# Fitting a minibinder to a Nocardia DUF6301 protein

A phenylalanine sits among alanines and tyrosines on a helix of the target, a DUF6301 family protein from Nocardia. The site around it also takes in strands, loops and a run of glutamates.

The target sequence is: MQVDYDGAVRIARLAAAFDWSWTVADVEPFCAAAGWRFEPFPKTSKTLSLQVTTDLAINRQDGLARASVLEVKRWRPSRTMLNDFSVYITDVTTVGDVDADLTDAFAGLTARLTSELAEPTRWATGDDDLDQEVGWELPKSVIVLSASYPVQSPPKPTGAIRLKLINPVYQAFNDAAAEYERLEEEDEG

The 65-residue minibinder starts as: MDYSTRVYREGDFVNIEFYPPDDDDDFFTVMLNKDGEVVDASNDPAHVKLGKRYYYALKRKGLID

Predicted structure:
Amino acid sequence: MQVDYDGAVRIARLAAAFDWSWTVADVEPFCAAAGWRFEPFPKTSKTLSLQVTTDLAINRQDGLARASVLEVKRWRPSRTMLNDFSVYITDVTTVGDVDADLTDAFAGLTARLTSELAEPTRWATGDDDLDQEVGWELPKSVIVLSASYPVQSPPKPTGAIRLKLINPVYQAFNDAAAEYERLEEEDEG
Amino acid sequence: MDYSTRVYREGDFVNIEFYPPDDDDDFFTVMLNKDGEVVDASNDPAHVKLGKRYYYALKRKGLID
């Protein structure tokens, strides 16, 4: 399993310093600064997501820049909101690979990013799996390291570690949605 | 799953289109009324839940009434 520790630190440093507007207009200048290419998905030319090709020292150099459109009448947007970038920092692993390699990579990446960005301000673990997230809420971006582990039941055949660069407004949206889901589960219980 | 979305209003209803990352021609739509009840969606319970989650987030952030 290949892991690009230096690449993760470089991108995190770049994202922390970048002057985000969090519109799709950010994609071109950010990719240029990162040494990445971007294009619409190969099957369609949708403005809601773009394929990113990274320069990271791993085989999985494909990633996504994702957007949303809010066409509610009183908020008729003049531009599309950029939600996040998501790129692999490790190659993909499968069931039967050593989970310890993903765990070690996550710990090492977390230590390197903590040294660069200070102490994390958020983290999460799954109750039912080994999936983990650690994040840094910066003035203009949220940077998240996300580990997903392969499982046999229910089947999740692949695992990897991703670096996510997140629009703080979009993160707040996700937090509100998670709060609703938590409250809904309590009512059903 | 991380979807791209398109959110638009039709009268008193809110429509949310969810675009999967791998095939954005295969999007699905959830329509909700002003009370957050799903009034049109596929028969997949996961789509109904996802629509409610997004509707709640929109309301909580003041993006819809």
């Amino acid at each position: 399993m290949q892991v690009d520790y230096d690449g993760a630190v470089r991108i995190a440093r770049l994202a922390a310093a970048f002057d985000w507007s969090w519109t799709v207009a950010d994609v071109e200048p950010f990719c240029a600064a990162a040494g990445w290419r971007f294009e619409p998905f190969p099957k369609t030319s949708k403005t809601l997501s773009l394929q990113v090709t990274t320069d990271l020292a791993i085989n999985r150099q494909d990633g996504l820049a994702r957007a949303s459109v809010l066409e509610v009448k009183r908020w008729r947007p003049s531009r599309t909101m950029l939600n996040d970038f998501s790129v692999y920092i490790t190659d993909v692993t499968t069931v039967g690979d050593v989970d310890a390699d993903l765990t070690d990579a996550f710990a090492g990446l977390t230590a390197r990013l903590t040294s660069e960005l200070a102490e994390p301000t958020r983290w999460a673990t799954g109750d039912d799996d080994l999936d983990q997230e650690v994040g840094w809420e910066l003035p203009k971006s949220v940077i998240v390291l996300s580990a997903s582990y392969p499982v046999q039941s229910p089947p999740k055949p692949t695992g990897a570690i991703r670096l996510k660069l997140i629009n703080p407004v979009y993160q707040a949206f996700n937090d509100a949605a998670a709060e609703y889901e938590r409250l809904e589960e309590e009512d059903e219980g | 799953m991380d979807y791209s979305t398109r959110v638009y209003r039709e009268g008193d209803f809110v429509n949310i289109e969810f675009y999967p990352p791998d095939d954005d021609d295969d999007f699905f739509t959830v329509m909700l009324n002003k009370d957050g009840e799903v009034v049109d969606a596929s028969n997949d319970p996961a789509h109904v839940k996802l629509g409610k989650r997004y509707y709640y987030a929109l309301k909580r952030k003041g993006l819809i009434d």

All structures and binding effects described here come from computer prediction, not from experiments. Each step mutates the parent, meaning the best design so far, and mutations always refer to the binder.

## S4Y/Y19R/R53L/Y56E

Does S4Y/Y19R/R53L/Y56E push affinity up or down? Down, by prediction. The mutations alter the binder's first two strands and make its helix more negative. Neither parent nor variant docks convincingly, so contacts cannot explain the decline.

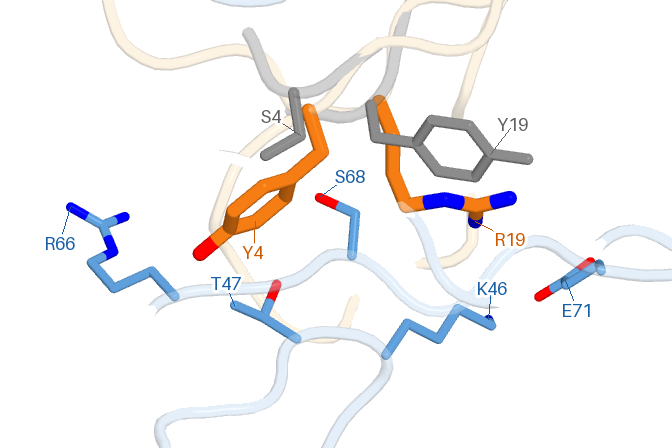
S4Y/Y19R near target K46, R66 and E71, with the old binder laid onto the new pose, old side chains gray, new ones orange and target residues blue. The close-ups each come from a single predicted structure, whose polar contacts are dashed; the description keeps to bonds found in a majority of the models.

## Y56M/L63M

Can Y56M/L63M be regarded as beneficial for binding? No, it is predicted to be detrimental. Flexible methionines replace a tyrosine in the binder's helix and a leucine in its closing loop, and the binder's placement remains uncertain.

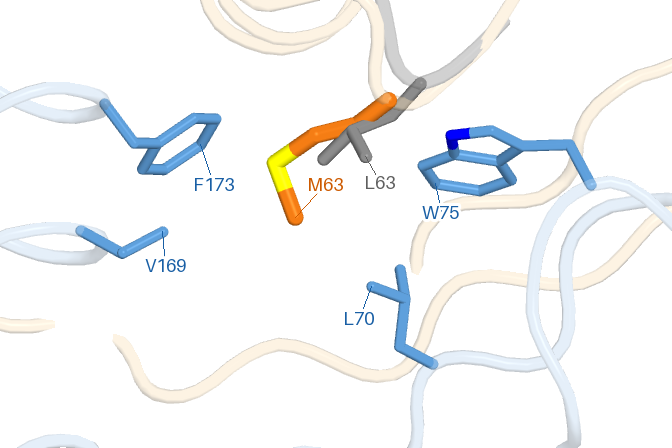
L63M with target L70, W75, V169 and F173.

## S4E/R9L

Would the S4E/R9L variant outcompete the parent for the target? No, it is expected to lose. Both mutations make the binder's first strand more negative, but there is no dependable pose to link that charge to the result.

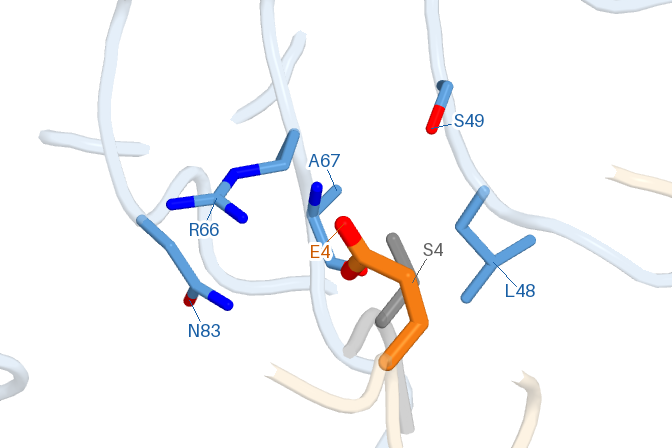
S4E with target L48, R66 and N83.

## Y8K/K52N/Y54Q/G62D

Which way does Y8K/K52N/Y54Q/G62D move affinity? The prediction is downward. The binder gives up aromatic rings on its first strand and helix, along with a loop glycine. With the interface still undefined, the cause stays open.

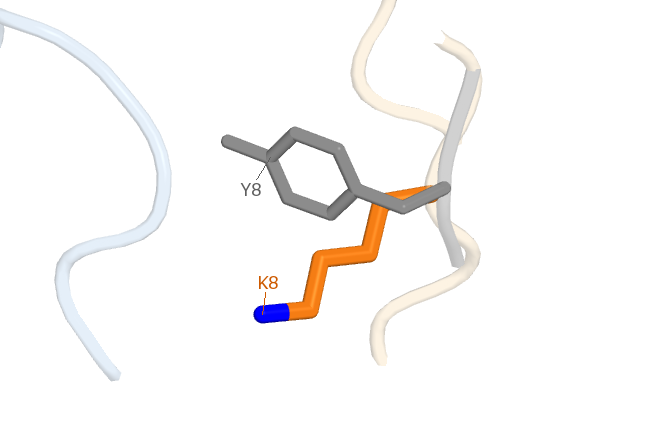
Y8K, with the old binder laid onto the new pose and no target residue near enough to draw.

## T5L/R53S

Does T5L/R53S help the binder engage the target? Yes, the predicted benefit is large, and this variant becomes the parent.

A well-defined pose now appears. On the binder's first strand, L5 makes backbone hydrogen bonds with target S68 and V69 and rests against target F173. On the binder's helix, S53 nestles against target A177, Y180 and E181, hydrogen bonding to the last. Leucine plausibly suits the phenyl ring better than polar threonine does, though the gain cannot be assigned to either mutation alone.

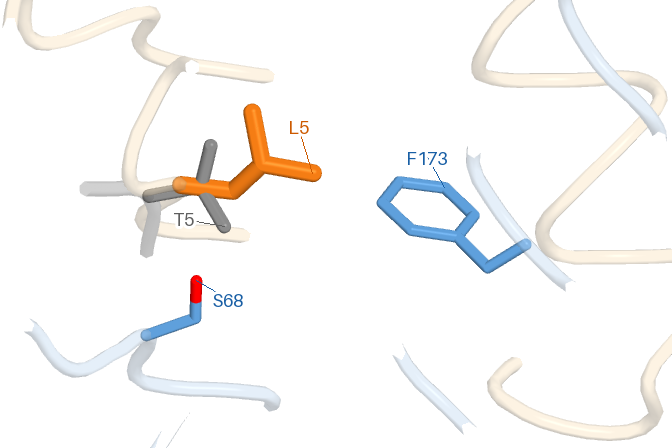
T5L with target S68 and F173.

## D2L/R6E/V7M/Y56K

Would D2L/R6E/V7M/Y56K beat the parent to the target? No, it is predicted to lose badly, and the pose becomes unreliable.

In the parent, binder loop residue D2 forms a salt bridge with target K164. Binder R6 touches target V69, binder V7 pairs its backbone with target V69 and E71, and helical binder Y56 lies against target A176 and Y180. Removing the salt bridge and ring while altering the paired strand may undermine several supports together.

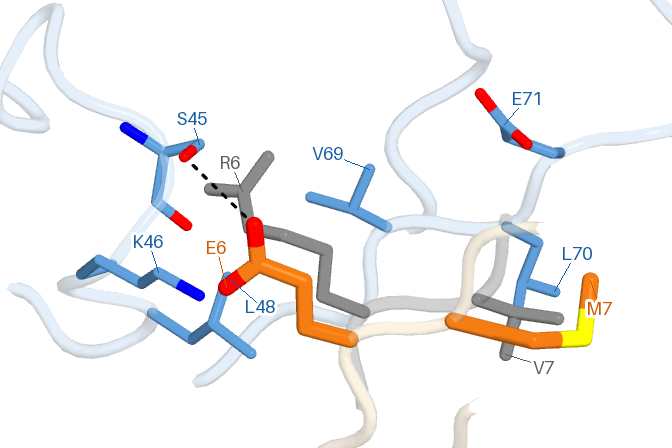
R6E/V7M with target L48, V69, L70 and E71.

## Y8F/R60K

Would you expect Y8F/R60K to raise affinity or lower it? Neither, the prediction suggests, so the parent stays.

Either ring at binder strand position 8 leans on target E71, suggesting that the hydroxyl is dispensable. In the binder's helix, R60 only grazes target A176, whereas K60 forms a salt bridge with target E179. Such bridges often yield little because both charges must shed water.

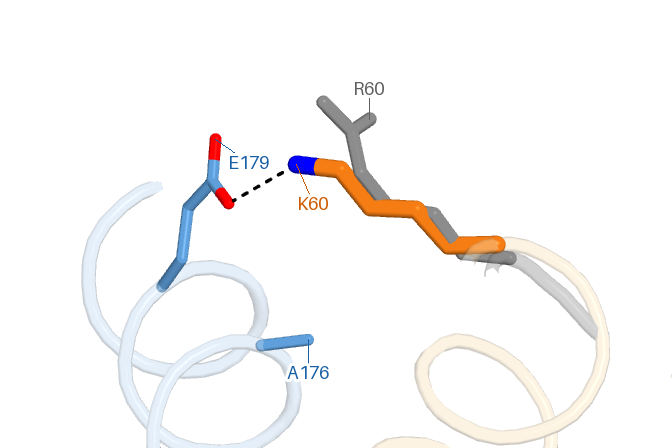
R60K with target A176 and E179.

## S4N/F27Y

Is S4N/F27Y good for engagement of the target? No, its computed effect is harmful.

Binder S4 touches target L48 and hydrogen bonds to target N83 and the A67 backbone. Asparagine keeps only the N83 bond and leans toward target R66. Binder loop position 27, previously without a steady partner, just brushes target K46. Binder S53 also loses its hold on target E181, so the cost may extend beyond the mutated positions.

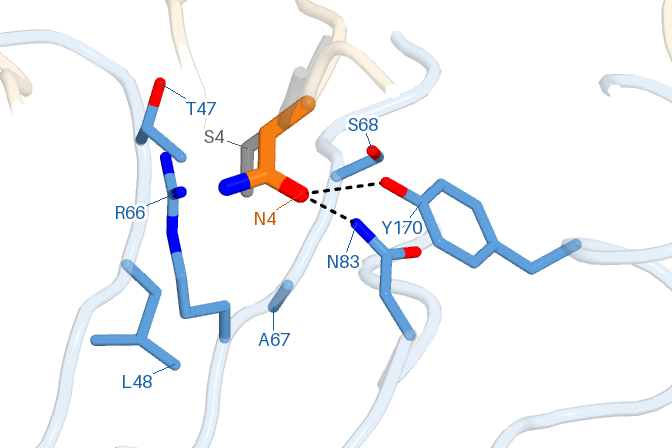
S4N with target L48, R66, A67 and N83.

## Y8W/Y19I/D22E/L63F

Would Y8W/Y19I/D22E/L63F win a contest with the parent for the target? Yes, it is predicted to, and all four mutations carry forward.

In the binder's closing loop, L63 merely skims target L70 and V72, whereas F63 settles against target L70, V169 and F173. Binder W8 only grazes target E71 and V72, binder I19 retains the tyrosine's contact with target L48, and binder position 22 still lacks a steady partner. Better filling of a hydrophobic patch by F63 is a plausible explanation, though it is not isolated. The gain comes despite lost contacts, including that between binder L5 and target F173.

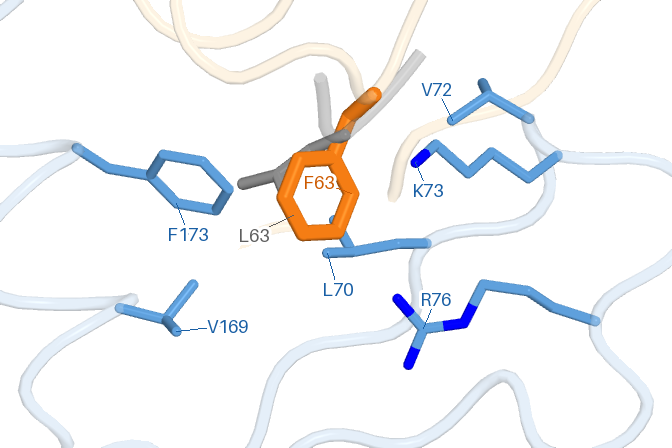
L63F with target L70, V72, V169 and F173.

## L5N/Y54L/A57D/F63E

Does affinity rise or fall with L5N/Y54L/A57D/F63E? It falls steeply in the prediction, and no trustworthy pose remains.

In the parent, binder L5 pairs with the target strand, while binder Y54, A57 and F63 all meet target F173. Binder A57 also fits against target A176 and A177. Burying carboxylates on this nonpolar surface is probably costly, and leucine cannot reproduce the hydrogen bond from binder Y54 to target N174 with its side chain.

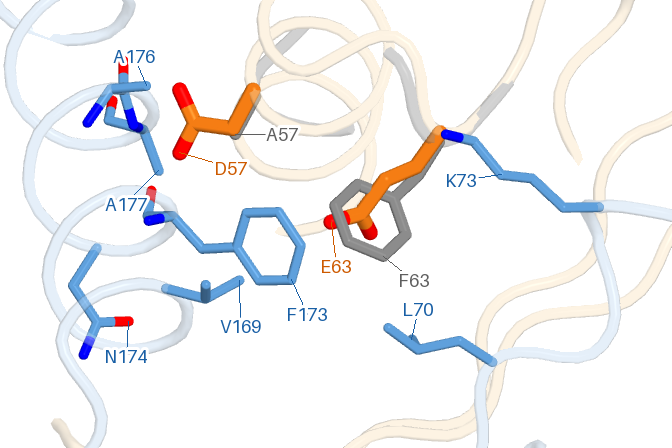
F63E/A57D near target L70, F173 and A177, with the variant laid onto the parent's pose.

## D2T/S4I/K49R/I64A

Can D2T/S4I/K49R/I64A count as an aid to binding? No, it is predicted to be severely detrimental, leaving the binder without a settled position.

Binder D2 had salt bridges to target R66 and K164, which threonine cannot form. Binder S4 bonded to the backbone of target A67, helical binder K49 paired with target E185, and binder I64 touched target V72. Arginine preserves the charge at 49, making the other mutations likelier suspects.

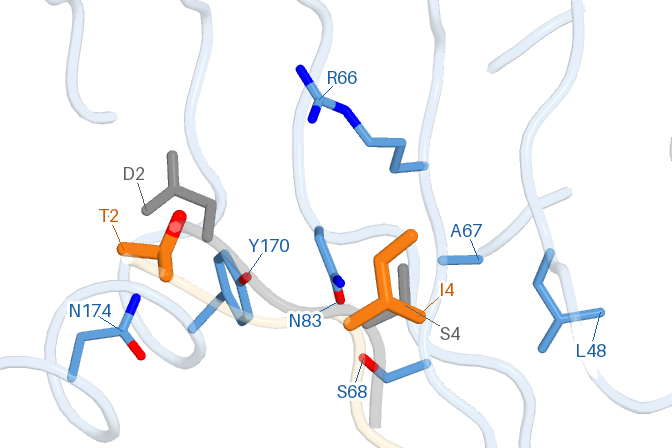
S4I/D2T with target L48, R66, A67 and N83.

## L5I/S53L/K61W/F63Q

Would L5I/S53L/K61W/F63Q displace the parent from the target? No, it is expected to lose by a wide margin.

Binder I5 keeps the strand pairing and reaches target F173, but binder L53 forfeits the hydrogen bond to target E181. In the binder's helix, W61 trades target F173 for A176. Binder Q63 only brushes target L70, V72 and R79, abandoning V169 and F173. Losing the ring at 63 may matter most, though binder Y54 and A57 shed contacts too.

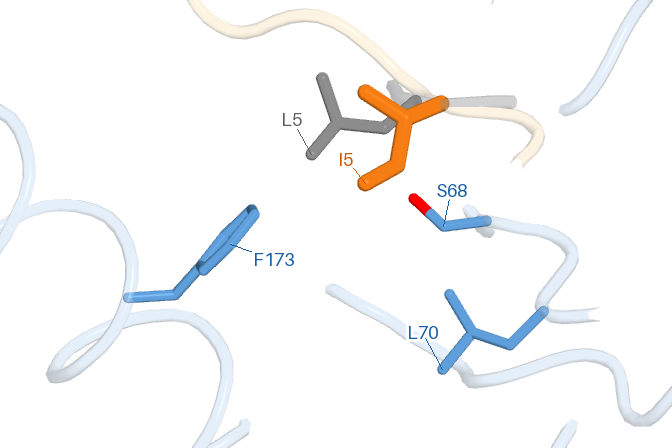
L5I with target S68, L70 and F173.

## L5I/I19T

In your view, does L5I/I19T send affinity up or down? Down, as modelled.

Binder I5 preserves the backbone bonds and adds contact with target L70. On the binder's second strand, T19 gives up the isoleucine's contact with target L48, and binder R6 loses that leucine too. Uncovering it could explain the decline, although a cost from L5I cannot be excluded.

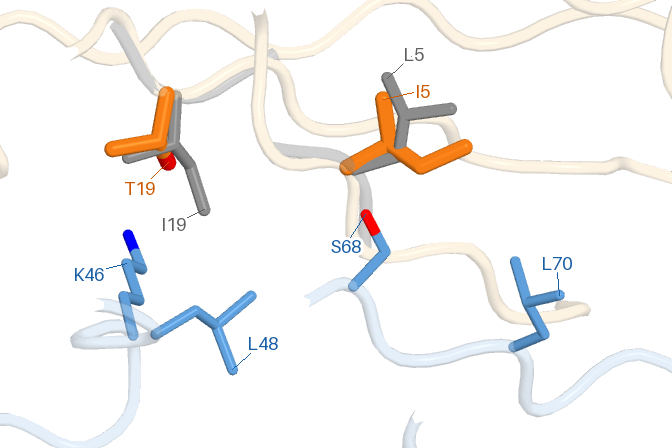
L5I/I19T with target K46, L48, S68 and L70.

## S4L/K61F

Is S4L/K61F beneficial for engaging the target? Yes, predicted binding improves, and the variant becomes the parent.

Binder L4 exchanges the serine's hydrogen bond to target A67 for contact with target S68, while still covering L48. Binder F61 meets target A172 and F173, as the lysine did, and adds A176. Both replacements plausibly suit their largely nonpolar partners.

The pose also shifts. Binder L5 now pairs its backbone with target E71 and regains F173, binder R6 forms a salt bridge with target E71, and binder D2 releases target R66. Either mutation, or both, could drive this rearrangement.

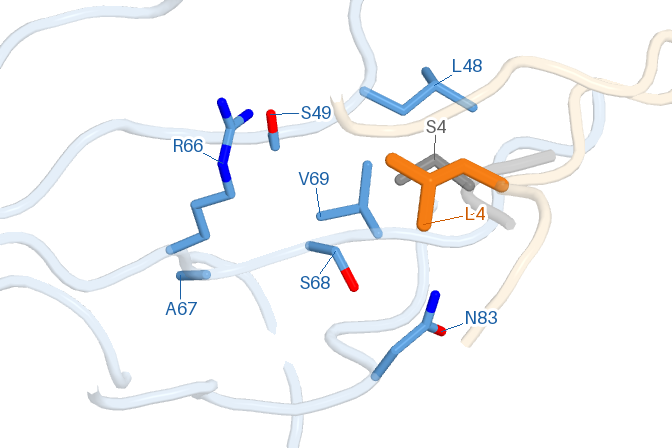
S4L with target L48, A67 and S68.

## F63M/I64V

Would the F63M/I64V variant outcompete the parent? No, it is predicted to fall far behind.

Binder F63 lies against target V72, M81 and F173, with a backbone bond to target R79, whereas methionine reaches only target L70 and V72. Binder position 64 moves from target W75 to V72, and binder L5 loses its pairing with target E71. Both replacements are hydrophobic, so size and shape appear to matter in this loop.

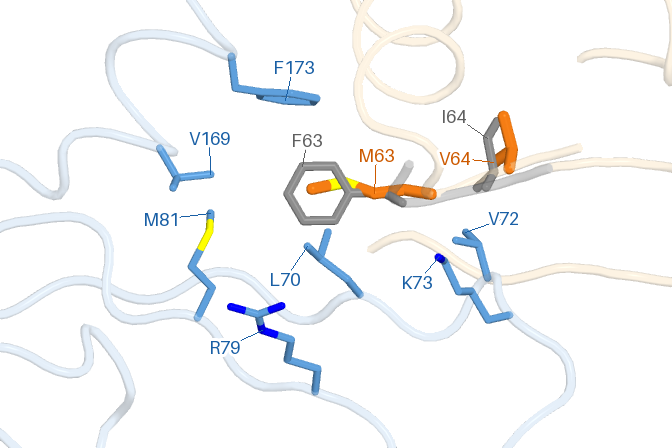
F63M/I64V with target L70, V72, M81 and F173.

## P21V/S53K

Does P21V/S53K tip affinity upward or downward? Neither way appreciably, by prediction, and the parent is kept.

Binder K53 replaces the serine's hydrogen bond to target E181 with a salt bridge and adds contact with target A177 and Y180. Binder V21 loses the loop's backbone bond to target R66, and hydrogen bonds to target N174 and R79 also disappear. Gains and losses may simply cancel.

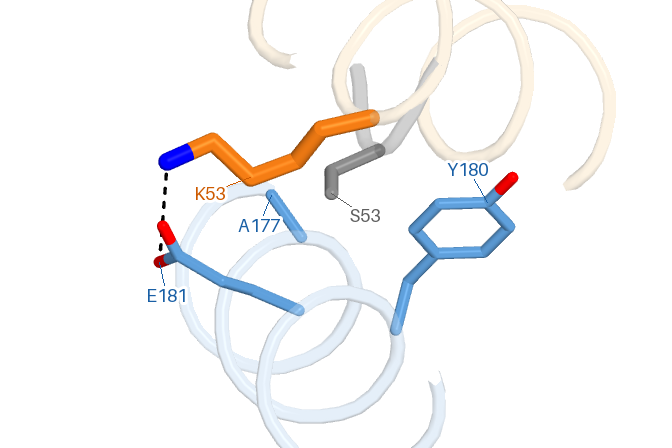
S53K with target A177, Y180 and E181.

## What this target wants

The best design carries S4L/T5L/Y8W/Y19I/D22E/R53S/K61F/L63F. Its interface is confidently modelled, and it is predicted to bind far better than the start.

Its sequence is: MDYLLRVWREGDFVNIEFIPPEDDDDFFTVMLNKDGEVVDASNDPAHVKLGKSYYYALKRFGFID

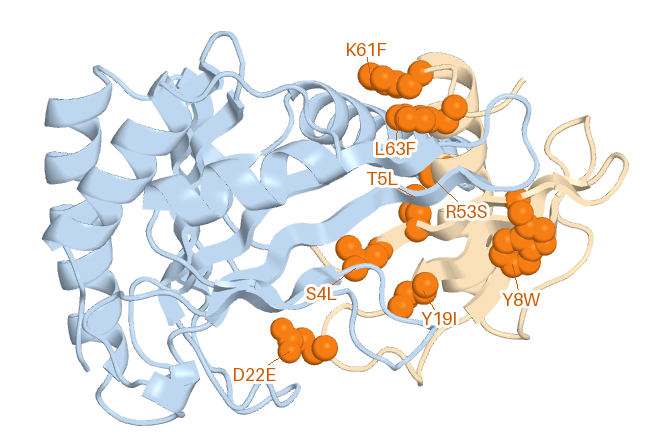
The whole final complex, with the target pale blue, the binder pale orange and side chains that differ from the start as orange spheres.

The predictions favor a hydrophobic enclosure around target F173: leucines at binder positions 5 and 58, a small alanine at 57, and aromatic rings at 54, 61 and 63. They also favor a strand that pairs with target E71 and K73 through the backbone of binder L5 and V7, supported by a positive side chain at binder position 6. Nonpolar binder L4 and I19 cover target L48, while binder I64 meets target W75. Binder position 53 appears to accept serine or lysine, each offering a polar partner to target E181.

The predictions disfavor combinations that put acidic side chains against the hydrophobic patch, replace the ring of binder F63, or uncover target L48. Variants that add a salt bridge from the binder's helix bring no clear computed gain. Because every step combines mutations, these preferences for individual positions remain inferences.